# Designing a minibinder against a DUF5017 domain-containing protein

The target was a DUF5017 domain-containing protein from Cytophagales.

Target sequence: MKKHIPLLAMLLLLLWSCDKTTDDVLPASFKQFQLYPDDIYIINANSDWINRLDVLANDSVKVQVDVTYTEPLHGDLHPEFDGPGTMGYKPHTDFAGLDSLYYTVCVGKDCQTEKVRLIVEKPGDPNECKTVLGQDSLTTKKNTPGQVRIFLNDTICFGENYGGNSIESPRLGTFETIEYSGSYKNTIYVYYPPKDYVGQDSFRYRVYTSRDRSTYEEVIVTVTVTE

Starting minibinder: MEKIIDLEEEIDELVEEVSEEKYLDILLVEVDGFLYQYPLEKRNKENIRRIFEDIIENEKGKEAKLFLPGGRIYRLKIKE

Computed backbone of the complex, before any changes:
């Protein structure tokens, strides 16, 4: 008597998951179900902070779903904060580098699995640092929101004289933010062009190098809205 | 989930509340069409209080919006 349970169990699971729900449901709605890879930055200050992931934020999932996760190698997962995809992550003490996990979403028999890369960084040394801001730009089609993470190409020094960052509203369109924990680099700015507009827009952001905001570095983010 | 805070009078309670937000690592404050961001790399009450003190000093007589997890928005009233 033997045990080929691993192979047989895996085969049965595959057969079982493919079972009968092939009716119809719905081609068009399933086509809008799409997962995308995530790059999430985490500053590891060796605290008890649990970082909120949101692996579905960049995805086109329009129905209520459950999300399952693999275990990362260099951190611990914690229960979801406030809905599907909002798992907590805490890097292991002193870790810096690349960690990863996979998440899976199924709608009926249609399952997709996608990778989350966790880029774990140490806090900068305020005594050895100079704030340097990179160029940023955004292109989107008319009537279509566009997204940008303006801080990904920046070095920001958080020493005693750091006075925060500011972003001025665009002249023509509007924006909103999608907050992420882990690092300021994760914040997504969503630009909404004016209705039917084609052309240019811009907004300015600053990183203050004094607490009274009298000194700063700044970048003008250019926005191009196309047909 | 909107709440109104007289910032100078309620700063101690607000600092305590923010310091207990284990899932907050960037403080977002909007004033006059500008969105201000304060990363909380070292989340301690001294750093959080320092941020609110800077807002008080820089935004006298204005109203700000503080954005917190879960879609909460606190309106911070700042005295002259």
């Amino acid at each position: 008597m033997k045990k080929h349970i691993p192979l047989l169990a895996m085969l049965l699971l595959l057969l079982w998951s493919c079972d009968k729900t092939t009716d119809d449901v719905l081609p068009a709605s399933f086509k809008q179900f799409q997962l995308y890879p995530d790059d999430i930055y985490i500053i590891n200050a060796n605290s008890d902070w649990i970082n909120r992931l949101d692996v579905l934020a960049n995805d086109s999932v329009k129905v209520q779903v459950d999300v399952t996760y693999t275990e990362p190698l260099h951190g611990d997962l914690h229960p979801e904060f406030d809905g599907p995809g909002t798992m907590g992550y805490k890097p292991h003490t002193d870790f810096a580098g690349l960690d990863s996990l996979y998440y899976t979403v199924c709608v009926g028999k249609d399952c997709q699995t996608e990778k989350v890369r966790l880029i774990v960084e140490k806090p900068g040394d305020p005594n050895e640092c100079k704030t340097v801001l990179g160029q940023d730009s955004l292109t989107t089609k008319k009537n279509t929101p566009g997204q940008v993470r303006i801080f990904l190409n920046d070095t920001i020094c958080f020493g005693e004289n750091y006075g925060g960052n500011s972003i001025e509203s665009p002249r023509l369109g509007t924006f909103e933010t999608i907050e992420y924990s882990g690092s300021y680099k994760n914040t997504i700015y969503v630009y909404y062009p004016p209705k039917d507009y084609v052309g240019q827009d811009s907004f300015r952001y600053r990183v203050y190098t004094s607490r009274d905001r009298s000194t700063y570095e700044e970048v003008i983010v250019t926005v191009t809205v196309t047909e | 989930m909107e709440k109104i805070i007289d910032l100078e009078e309620e700063i101690d309670e607000l600092v305590e509340e923010v310091s207990e937000e284990k899932y907050l690592d960037i403080l977002l404050v909007e004033v006059d069409g500008f969105l201000y961001q304060y990363p909380l790399e070292k989340r301690n009450k001294e750093n959080i209080r320092r941020i609110f003190e800077d807002i008080i000093e820089n935004e006298k007589g204005k109203e700000a919006k503080l954005f917190l997890p879960g879609g909460r928005i606190y309106r911070l009233k700042i005295k002259e």

Binding was never measured: every structure and outcome here is a computed prediction.

## The binder's third strand and its surroundings

The first trial, Y36A with R50Y, ranked far worse than the starting design, which served as the reference. Y36, on the binder's third strand, had lain against target S166, Y208 and R213, while R50, on its second helix, had hydrogen-bonded to the target backbone at E160 and Y162. The variant could not be placed reliably, so either loss might have mattered.

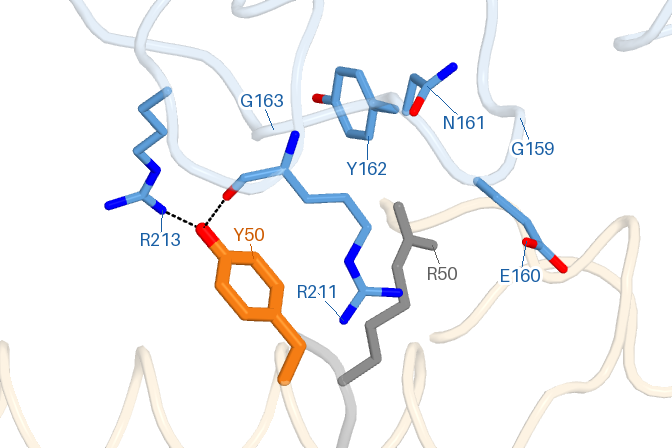
R50Y near target E160, Y162 and R211, with the old side chain gray, the new one orange and target residues blue. Throughout, dashed lines are the polar contacts of just the one model drawn; the description keeps to bonds found in a majority of the models.

L35F with E59L also ranked far worse, with no trustworthy pose. Binder L35 had paired its backbone with target I167 and touched F175, and E59, in a binder loop, had formed a salt bridge with target R213. Leucine cannot make that bridge, and phenylalanine may have been too bulky.

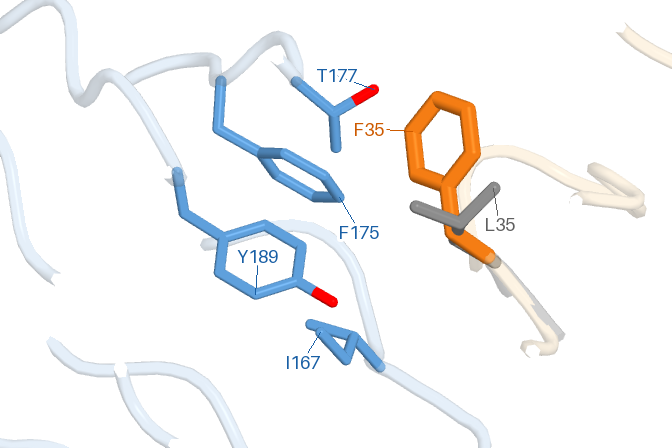
L35F laid onto the earlier design's pose, beside target I167, F175 and T177.

K22R with Y38Q ranked worse, and its placement was again uncertain. The binder's loop residue K22 had only grazed target W49, but Y38, on the third strand, had covered target G164 and hydrogen-bonded to R213. Glycine leaves room for a flat ring, which glutamine may have replaced poorly.

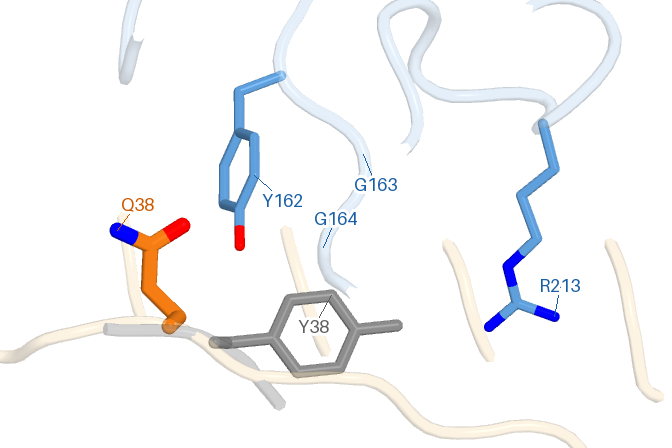
Y38Q laid onto the earlier design's pose, near target G164 and R213.

E59D alone ranked far better and became the reference. Both acids formed a salt bridge with target R213, and binder Q37 even lost a backbone hydrogen bond to target Y162, so the contacts did not explain the gain. Perhaps the shorter aspartate held the charge in place with less freedom to move.

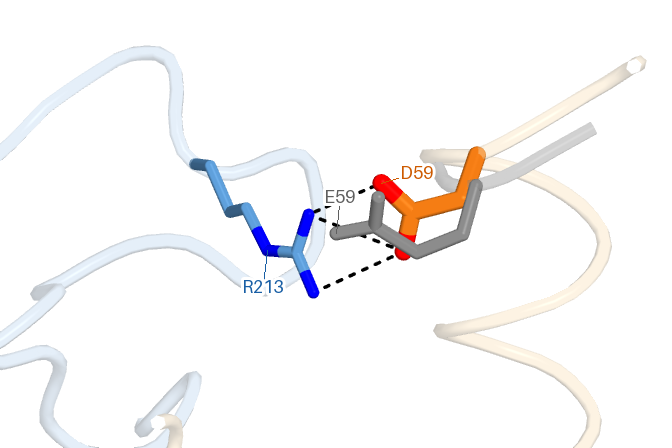
E59D beside target R213.

L35F with D59E ranked far worse. The backbone pairing with target I167 and the bridge to R213 both survived, but phenylalanine lacked leucine's contact with F175. Since D59E undid the previous gain, it could have accounted for the drop without any help from L35F.

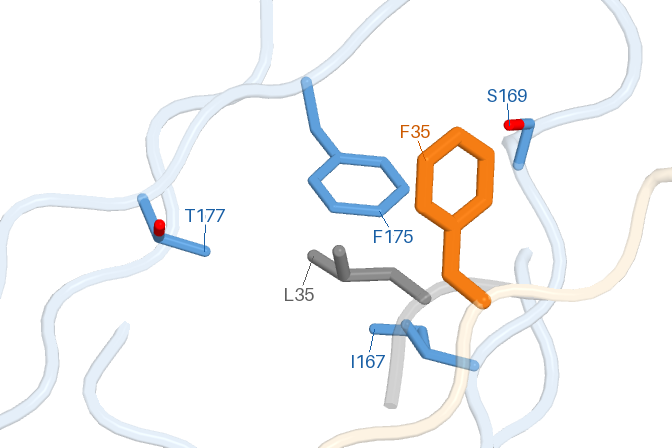
L35F among target I167, S169, F175 and T177.

L28K with F34E ranked better, and both mutations were carried forward. On the binder's second strand, L28 had only brushed target T177 and E179, whereas lysine formed a salt bridge with E179. On the third, F34 had rested against target E168, whereas glutamate hydrogen-bonded to S166 and paired with R204. Each new charge found an opposite one, a plausible benefit, though their shares could not be separated.

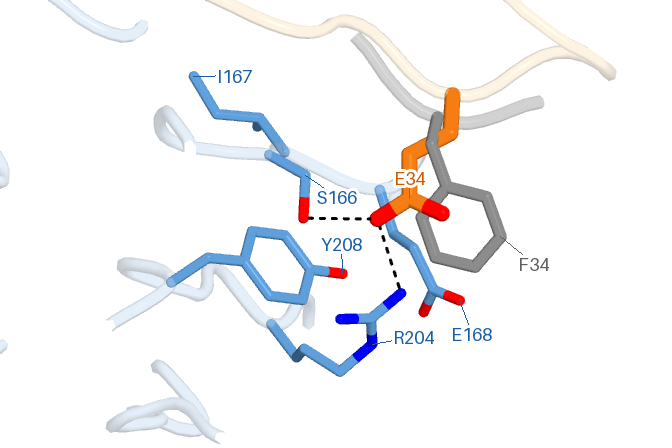
F34E among target S166, E168 and R204.

## Around the target's R211 loop

K28Y with D54S ranked far worse. Tyrosine gave up the bridge to target E179 and hardly reached T177 and T187. On the binder's second helix, D54 had formed a salt bridge with target R211, which serine exchanged for a hydrogen bond to that residue's backbone. Binder R50 also lost its bonds to the target backbone. New contacts elsewhere apparently did not offset the missing charge pairs.

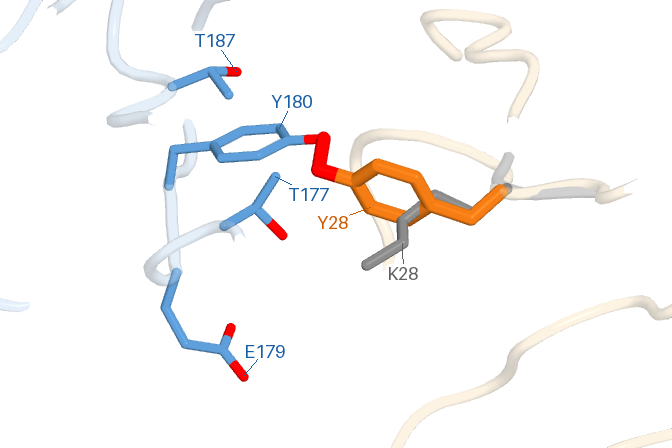
K28Y near target T177, E179 and T187.

N58L ranked about level with the reference and was not kept. At this position on the binder's second helix, leucine retained the packing against target D212 and R213 but dropped asparagine's hydrogen bond to the R211 backbone. That bond seemed dispensable.

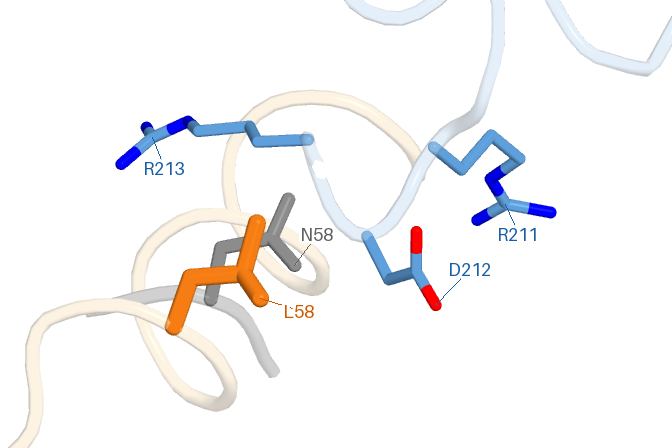
N58L beside target R211, D212 and R213.

P39A with R50Y ranked worse. Binder P39, on the third strand, had nestled against the rings of target F158, Y162 and Y184, while alanine made no lasting contact. Tyrosine at 50 hydrogen-bonded to target R211 and removed a close approach between positive charges, but lost the backbone bonds to E160 and Y162. Either loss could have outweighed that relief.

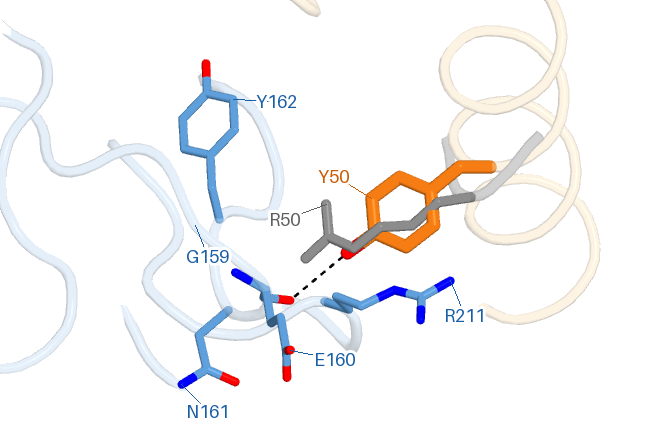
R50Y near target E160, Y162 and R211.

The pair D54E and D59Y ranked far worse. Glutamate kept the salt bridge with target R211, while tyrosine lay against R213 and hydrogen-bonded to it without supplying a charge. Binder R50 lost its bonds to the target backbone too. The missing aspartate at 59 was a likely cause, given its earlier effect, but the longer acid at 54 may have contributed.

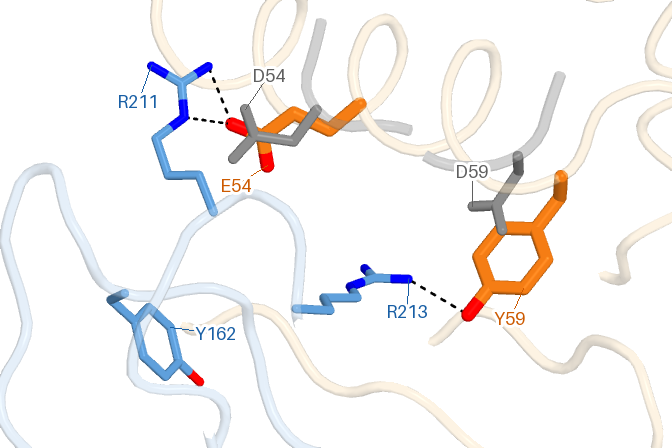
D54E and D59Y with target Y162, R211 and R213.

## The W49 patch and the central strand

Y38T with R43V ranked worse. Binder Y38 had covered target G163 and G164 and bonded to R213, but threonine only skimmed the surface. In a binder loop, valine largely withdrew from target W49, against which R43 had leaned. Both replacements were probably too short to reach their partners.

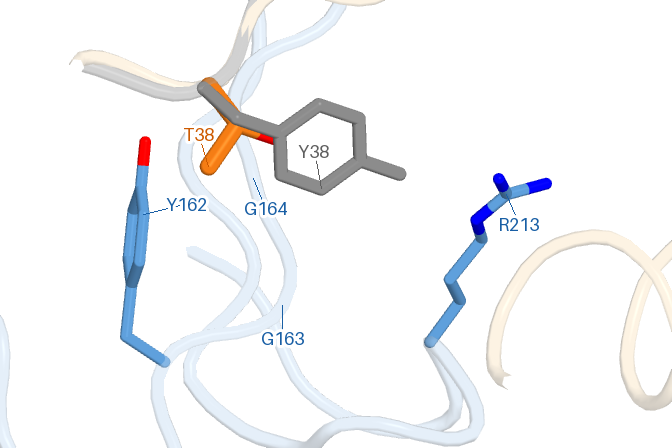
Y38T near target G163, G164 and R213.

D25E with K42A, both in binder loops, ranked worse as well. D25 had touched target W49 and hydrogen-bonded to S181 and the G182 backbone. Glutamate lay against E179 and S181 without those bonds. K42 had no stable partner and alanine merely grazed target A45, so the longer acid was the likelier culprit.

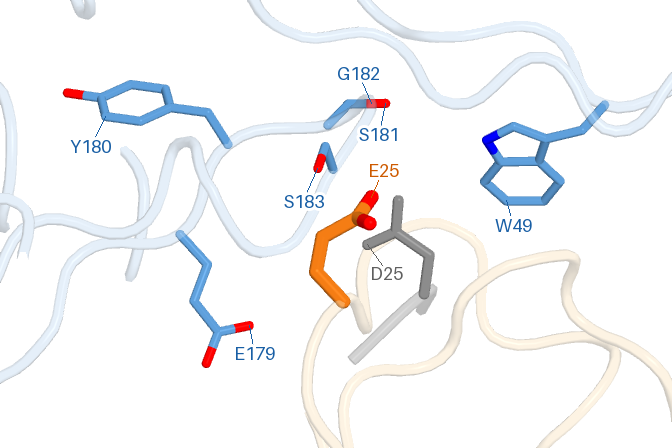
D25E among target W49, E179, S181 and G182.

L24G with Y36H left the ranking essentially unchanged, and the reference stayed. Binder loop position 24 made no consistent target contact with either residue. Histidine packed against target S166 and R213 as tyrosine had, suggesting that a smaller ring could serve.

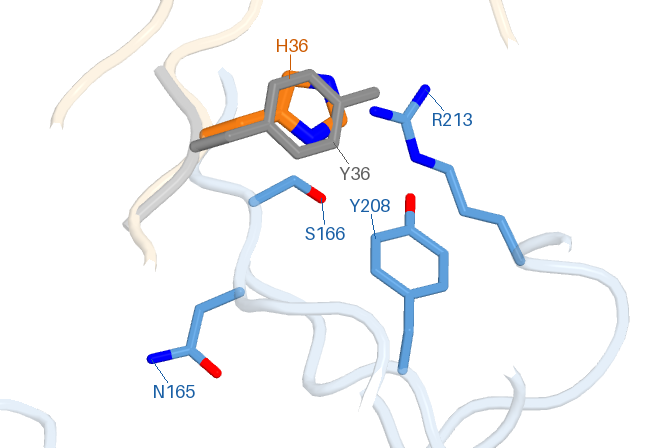
Y36H beside target S166 and R213.

Y36L by itself ranked worse. Leucine still touched target R213 but no longer S166. Despite some new contacts elsewhere, binder Y38 and N58 lost their interactions with R213, and L35 its contact with F175. A flat ring at 36 may help hold the arginine where neighboring binder residues can use it.

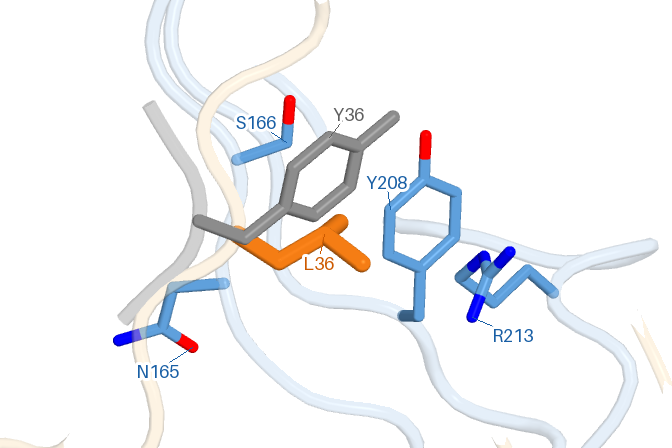
Y36L beside target S166 and R213.

## The F81 patch and the strand pairing

Y23I with D54N ranked worse. In its binder loop, Y23 had spanned target R52, F81 and D82, and isoleucine no longer reached D82. Asparagine at 54 traded the R211 salt bridge for hydrogen bonds to the R211 backbone and to R213. Reduced coverage, the lost charge or both could have been responsible.

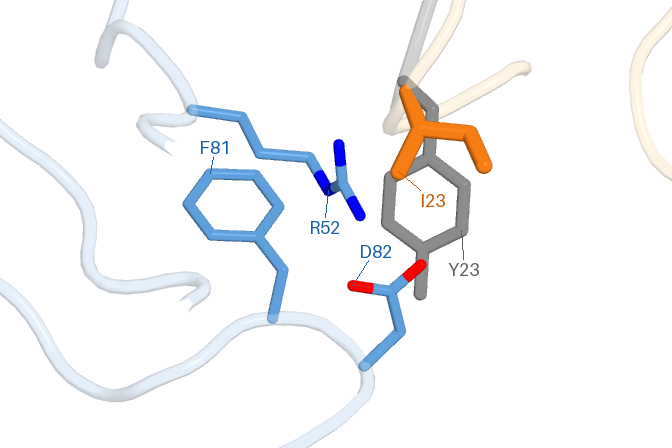
Y23I against target R52, F81 and D82.

E34D with L35V ranked better and gave a new reference. Aspartate left target S166 and R204 to hydrogen-bond with the S169 backbone, despite sitting close to the like-charged E168. Valine kept the backbone pairing with target I167 and the contact with F175, and packed against I167 in place of T177. Binder K28 and Q37 gained contacts too. Valine's preference for strands may have helped, but neither mutation was tested alone.

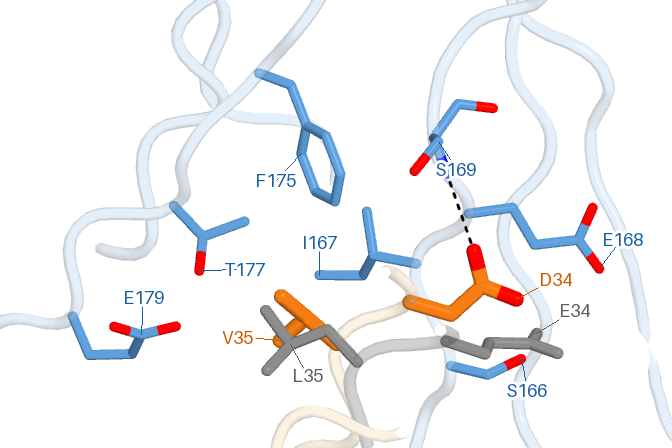
L35V and E34D beside target I167, E168, S169 and F175.

Y23E with V35L ranked far worse. Glutamate stayed against target R52 but abandoned F81 and brought a negative charge close to D82. Leucine kept the backbone pairing but lost the packing against target I167, and binder G33 lost its backbone bond to S169. Charge repulsion and a looser strand were both plausible causes.

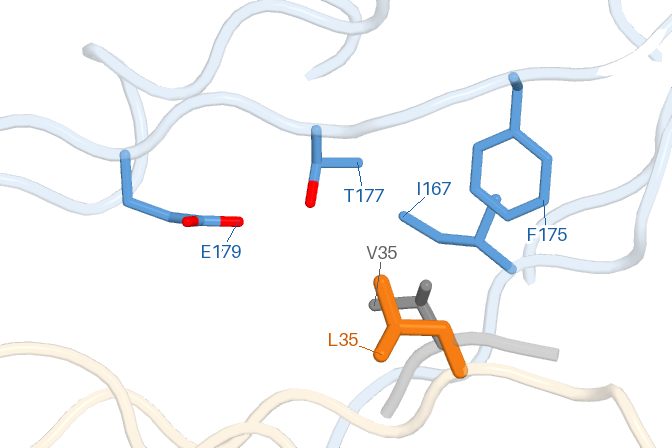
V35L among target I167, F175 and T177.

Y36T with R50F ranked worse. Threonine made only glancing contact with target S166 and R213, where tyrosine had packed. Phenylalanine still lay against target R211 but could not make arginine's bond to the E160 backbone. This fitted the earlier trials at both positions without separating their effects.

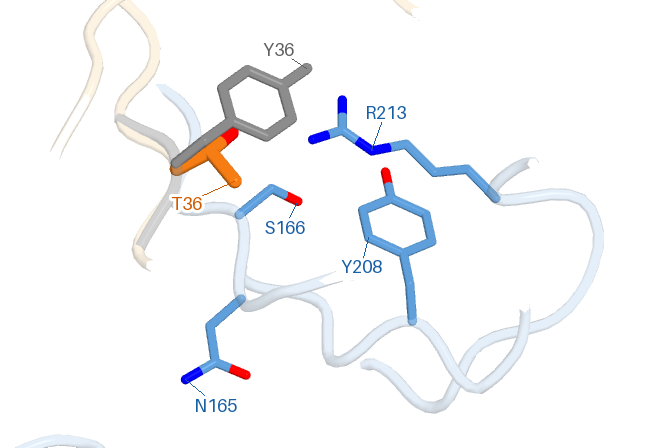
Y36T near target N165, S166 and R213.

## What this target wants

The best design overall carried L28K, F34D, L35V and E59D. It ranked far better than the start, with a confidently predicted interface.

Its sequence: MEKIIDLEEEIDELVEEVSEEKYLDILKVEVDGDVYQYPLEKRNKENIRRIFEDIIENDKGKEAKLFLPGGRIYRLKIKE

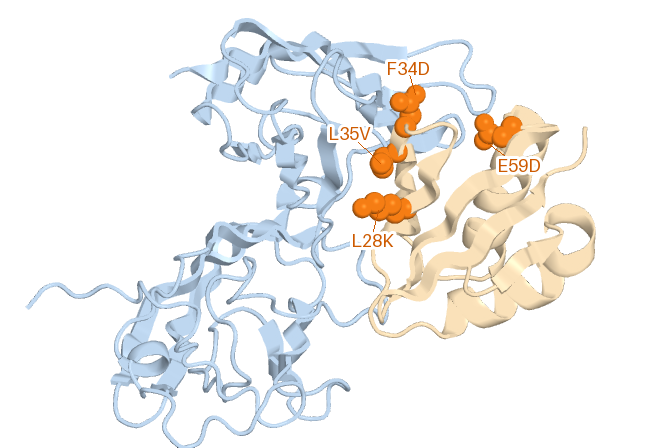
The final complex, with the target pale blue, the binder pale orange and side chains that differ from the start as orange spheres.

The predictions favored a binder strand whose backbone paired with target N165 and I167, here through Q37 and V35. Along it, they favored aspartate at 34 together with valine at 35, a ring at 36 against target S166 and R213, tyrosine at 38 over G164, and proline at 39 against F158 and Y162.

Around that strand, they favored charges of the right sign and reach. The clearest case was aspartate at binder 59, facing target R213. Support for aspartate at 54 opposite R211, lysine at 28 opposite E179 and arginine at 50 near the E160 backbone came only from paired mutations. The same held for tyrosine at 23 on target F81, aspartate at 25 by S181 and arginine at 43 on W49. Binder positions 24 and 58 appeared more tolerant.

The modelled results argued against removing the ring at 36 or lengthening the acid at 59. With less certainty, they also discouraged neutralizing the salt bridges, lengthening the acid at 25, shrinking 38 or 39, putting phenylalanine at 35, and placing an acid at 23 beside target D82.